The starting design is a 91-residue helical minibinder that sits against its target, a CinA C-terminal domain-containing protein from unclassified Nitrosomonadales.

Target sequence: MYSNDLELLVENLGAQCLLNSYHLVIAESCTGGMICSAITQISGSSQWFTQGFITYSDQSKIDLLGVSEGSLKSYGAVSQQVANEMACGALRRSQGSLSLSITGIAGPSGGTKTKPVGTVFFSVCDKKGMLFEHEAHFEGTRKEIREKGLLFALNSLLKLTL

Starting binder sequence: MTKEELEEALKEIMKMSDEELEEFKEQYEGEKDPEKLKILKQLKRAANVVALARELGFTNEEIEESAEYFIEHGDMMKTFLFVKKILEEKQ

All structures and effects described here come from a structural model, so they are plausible predictions that no experiment has checked.

The binder makes contact through its third and fifth helices. On helix 3, Lys41 forms a salt bridge with the target's Glu7, and Arg45 pairs with both Glu7 and Glu11. These two and Lys44 also lie against the target's Leu8, while Leu52 and Leu56 cover its Leu19.

On helix 5, Met76 rests on the target's Glu11, and Met77 fits among its Glu11, Ile42, Gly44 and Trp48. The binder's Phe80 lies over Glu11 and Ala15. Its Leu81 and Lys84 both meet the target's Leu18, with Lys84 also hydrogen bonding to that residue's backbone.

The first design carries L37Q, in binder helix 3, and the mutation is predicted to be neutral. Neither leucine nor glutamine keeps a steady contact with the target, which probably explains why a polar side chain can replace a greasy one here. The starting design remains the best so far.

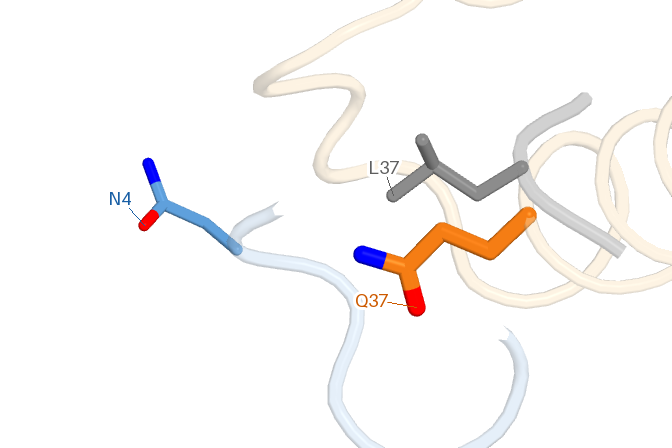
L37Q near the target's Asn4, with the old side chain in gray, the new one in orange and target residues in blue. Each close-up shows one of several predicted models, with close polar atoms joined by dashes; some don't hold up in repeat predictions, and the text doesn't count them.

M77D, in helix 5, is predicted to weaken binding greatly. The flexible methionine fits against a largely nonpolar patch that includes the target's Ile42, Gly44 and Trp48, whereas the aspartate design has no reliable placement on the target. Aspartate is probably too short to fill this space, and it would bring a negative charge close to the target's Glu11.

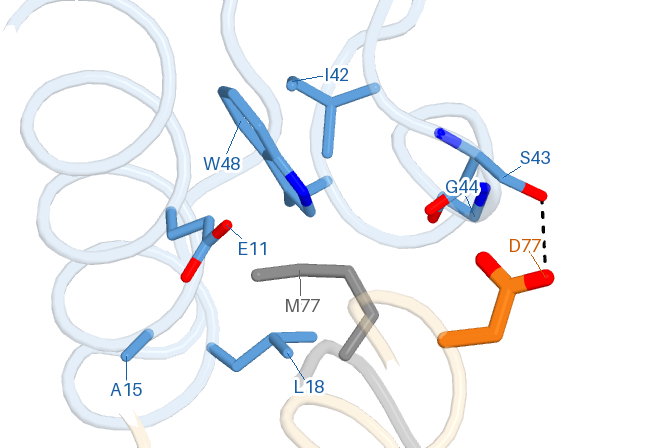
M77D with the target's Glu11, Ala15, Leu18, Ile42, Ser43, Gly44 and Trp48.

In the loop before helix 5, D75Y is predicted to be strongly deleterious. The aspartate only grazes the target's Ser43, yet with tyrosine the model cannot settle on a complex. So light a contact does not explain the loss. Aspartates just ahead of a helix often stabilize its first turn, and this one may do so.

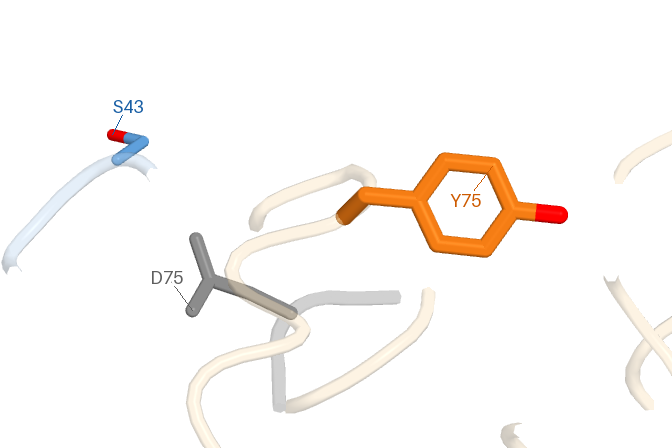
D75Y beside the target's Ser43.

F80W enlarges the aromatic ring in helix 5 and is predicted to weaken binding. Tryptophan keeps the contact with the target's Ala15 but gives up Glu11. Nearby, the binder's Met77 leaves Glu11 and Ile42 and picks up Leu18, suggesting that the double ring disturbs its neighbor's fit. Phenylalanine stays.

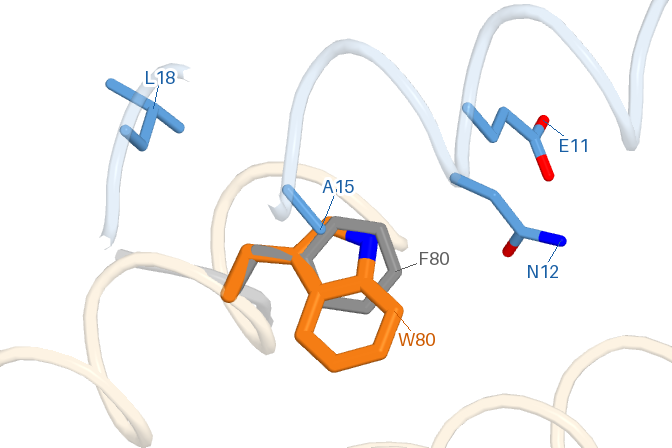
F80W with the target's Glu11, Asn12, Ala15 and Leu18.

The next design has E55F, in helix 3, and its predicted binding is weaker. The glutamate has no lasting contact with the target, and the phenylalanine design cannot be placed with confidence. The contacts offer no explanation, though an exposed charge may simply suit the binder's surface better than a hydrophobic ring.

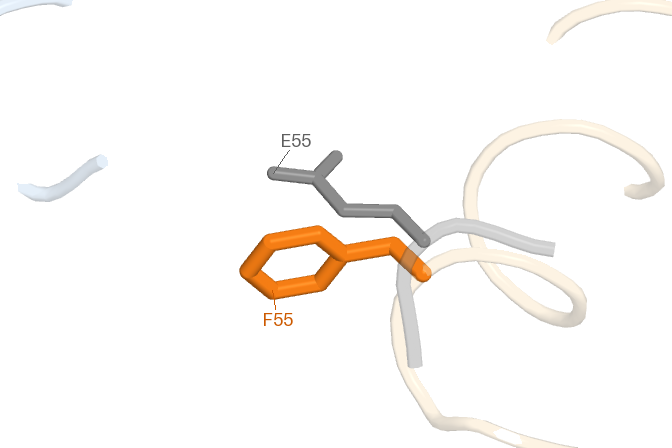
E55F, with no target residue close enough to be drawn.

Q42D, also in helix 3, is predicted to strengthen binding. Neither side chain touches the target steadily, so any benefit is presumably indirect. One possibility is that the aspartate influences how the binder's nearby Lys41 and Arg45 are held. This becomes the best design so far, and Q42D is carried forward.

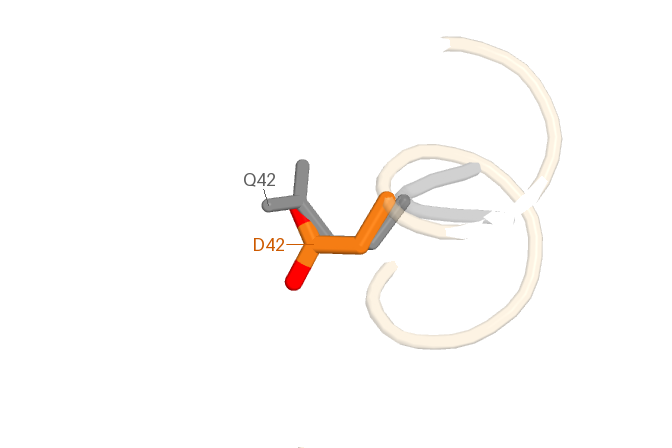
Q42D, with no target residue near enough to show.

On this new background, K41L is predicted to be deleterious. The binder's Lys41 now forms salt bridges with the target's Asp5 and Glu7. Leucine lies against Asn4 and Leu8 instead, but cannot pair with either acid. The added nonpolar contact apparently does not repay the lost charge pairing, and lysine is kept.

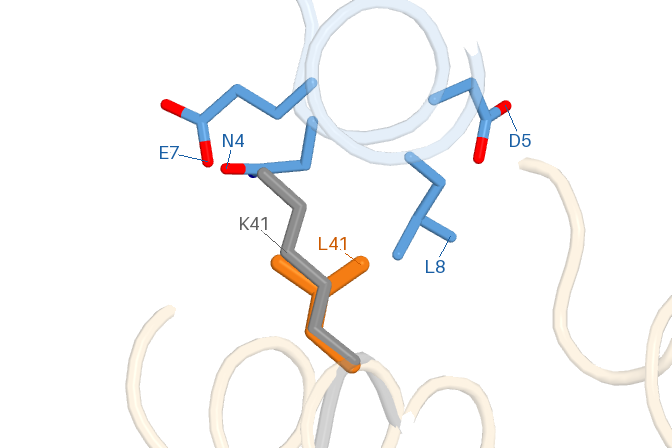
K41L with the target's Asn4, Asp5, Glu7 and Leu8.

One helical turn along, R45H brings a large drop in predicted binding. Arginine bridges the target's Glu7 and Glu11 while its long stem rests on Leu8. Histidine is shorter and mostly uncharged at neutral pH, so it is unlikely to do the same, and the model finds no dependable pose for it.

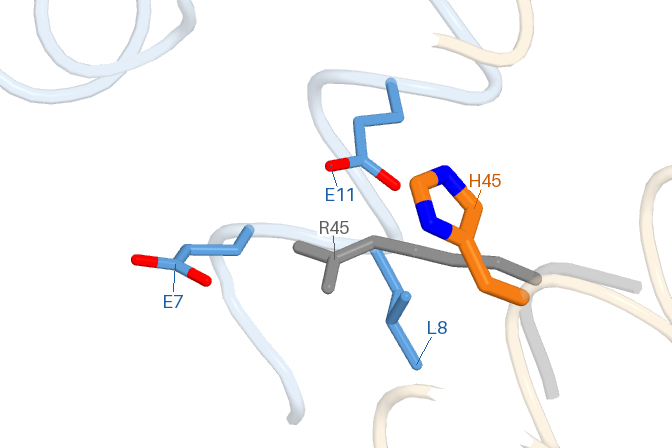
R45H laid onto the earlier design's pose, with the target's Glu7, Leu8 and Glu11.

R45M, at the same position, is also predicted to weaken binding severely, again leaving the complex uncertain. Methionine could imitate arginine's nonpolar stem, but offers no charge to the target's glutamates. Together, the two replacements suggest that this site needs a positive charge on a long side chain.

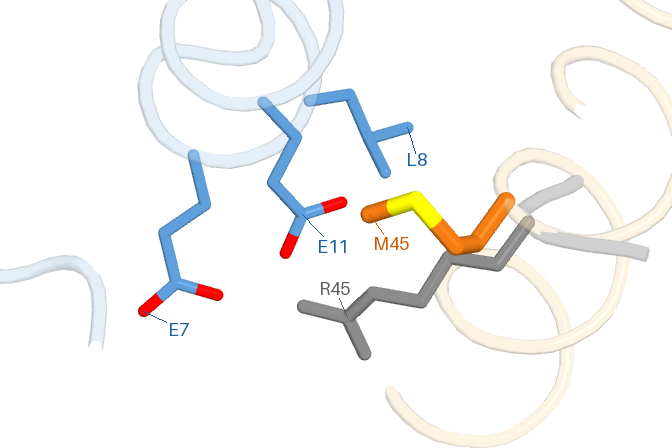
R45M overlaid on the earlier design's pose, with the target's Glu7, Leu8 and Glu11.

Back in the loop, D75F is predicted to be highly deleterious. The aspartate's faint touch on the target's Ser43 gives way to a design with no well-defined pose. Since phenylalanine fares like tyrosine, the hydroxyl is unlikely to be the issue. Either ring may be too bulky, or the loop may need its aspartate.

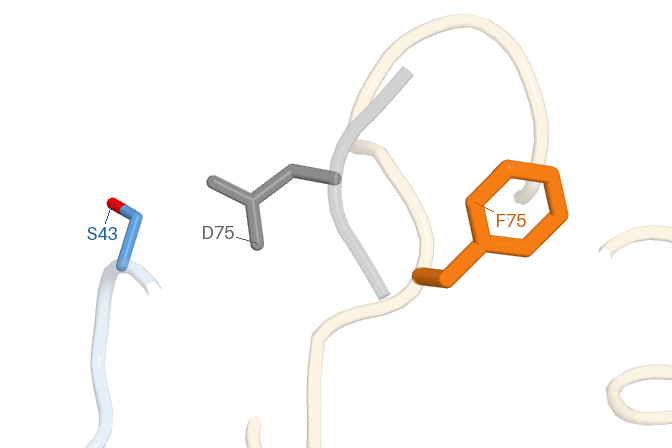
D75F placed on the earlier design's pose, beside the target's Ser43.

With F80L, predicted binding falls sharply. Phenylalanine spreads a flat face over the target's Glu11 and Ala15, while the leucine design has no trustworthy placement. Being hydrophobic seems insufficient here, perhaps because a smaller, branched side chain cannot cover the surface left open by the little alanine.

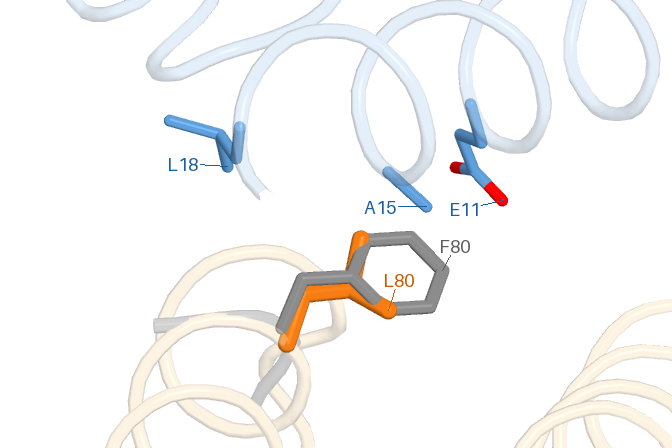
F80L with the target's Glu11, Ala15 and Leu18.

K84S, further along helix 5, is predicted to weaken binding substantially. Lysine lies across the target's Leu18 and Leu19 and hydrogen bonds to the Leu18 backbone. Serine merely brushes Leu19, and the binder's Met77 also loses its contact with Ile42. Lysine's length probably matters twice over, providing nonpolar surface and delivering the amine to the backbone.

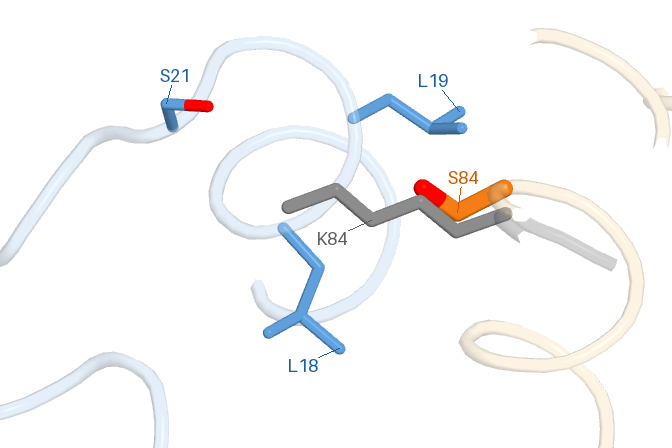
K84S with the target's Leu18, Leu19 and Ser21.

F80Y adds a hydroxyl to the ring and is predicted to be beneficial. Tyrosine stays on the target's Ala15 and, like tryptophan, drops Glu11, so that contact cannot explain their different outcomes. The binder's Met77 gains the target's Gly14, and Lys41 trades its Asp5 salt bridge for a hydrogen bond and packing with Asn4. A single aromatic ring appears to be the suitable size, although no hydrogen bond accounts for the hydroxyl's advantage. F80Y joins Q42D in the best design so far.

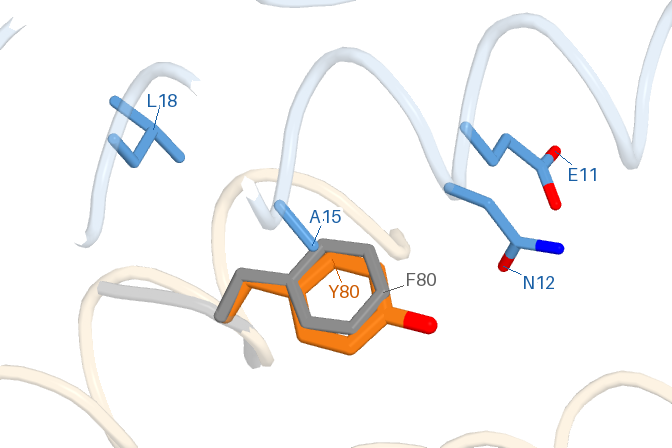
F80Y with the target's Glu11, Asn12, Ala15 and Leu18.

In helix 2, K25L is predicted to strengthen binding. The lysine has no steady partner, but leucine settles against Tyr2 in the target's N-terminal loop. The binder's Leu21 and Lys44 now meet that tyrosine too, and Lys41 returns from Asn4 to its salt bridge with Asp5. Leucine seems to complete a nonpolar cradle for the ring, extending the interface to another helix. The mutation is carried forward.

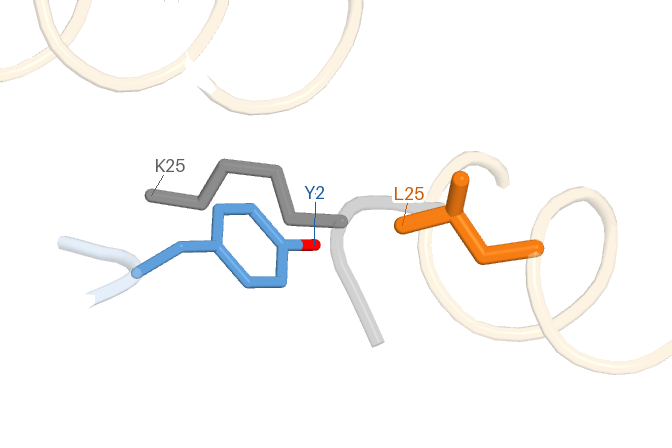
K25L and the target's Tyr2, with the old binder laid onto the new pose.

E22Q, in the same helix, is predicted to be deleterious. Glutamate has only a glancing contact with the target's Tyr2, whereas the glutamine residue packs against it and makes a backbone hydrogen bond. However, the binder's Lys44 loses its contact with Tyr2. The ring may sit less well in its cradle, so new contacts at one residue need not improve the whole. Glutamate is retained.

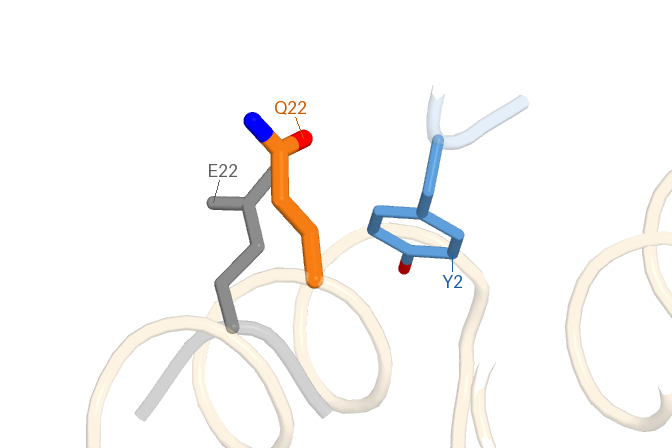
E22Q and the target's Tyr2, with the old binder overlaid on the new pose.

The best design overall combines K25L, Q42D and F80Y. It is predicted to bind far more strongly than the starting design, with a confidently modelled interface.

Final binder sequence: MTKEELEEALKEIMKMSDEELEEFLEQYEGEKDPEKLKILKDLKRAANVVALARELGFTNEEIEESAEYFIEHGDMMKTYLFVKKILEEKQ

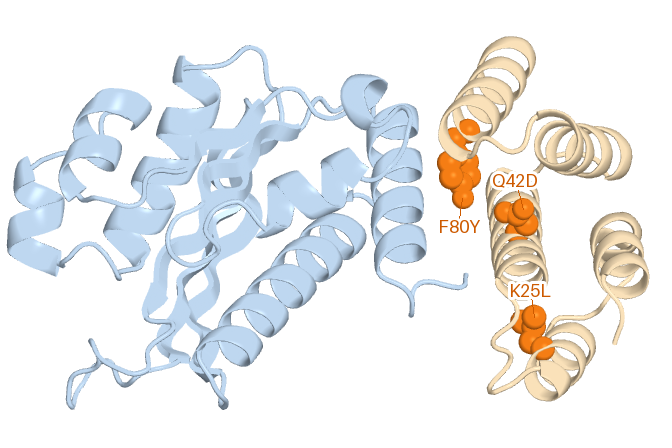
The final complex, with the target in pale blue, the binder in pale orange and the side chains that differ from the start as orange spheres.

For this target, the predictions favor long, positively charged side chains at binder positions 41 and 45, facing the acidic Asp5, Glu7 and Glu11. On helix 5, they favor methionine at 77 against the target's Gly44 and Trp48, a single aromatic ring at 80 over its Ala15, preferably tyrosine, and lysine at 84 reaching along its Leu18 and Leu19. Leucine at 25 helps enclose the target's Tyr2, together with the binder's Leu21, Lys44, Ala47 and Asn48. The binder's Leu52, Leu56 and Leu81 also cover the target's leucines, though their importance is untested.

At the edges of the interface and beyond, the predictions favor keeping the binder's Glu22, Asp42, Glu55 and Asp75, while position 37 accepts leucine or glutamine. They argue against removing the positive charge at 41 or 45, putting an acid at 77, shortening 84, using leucine or tryptophan at 80, and placing aromatic rings at 55 or 75.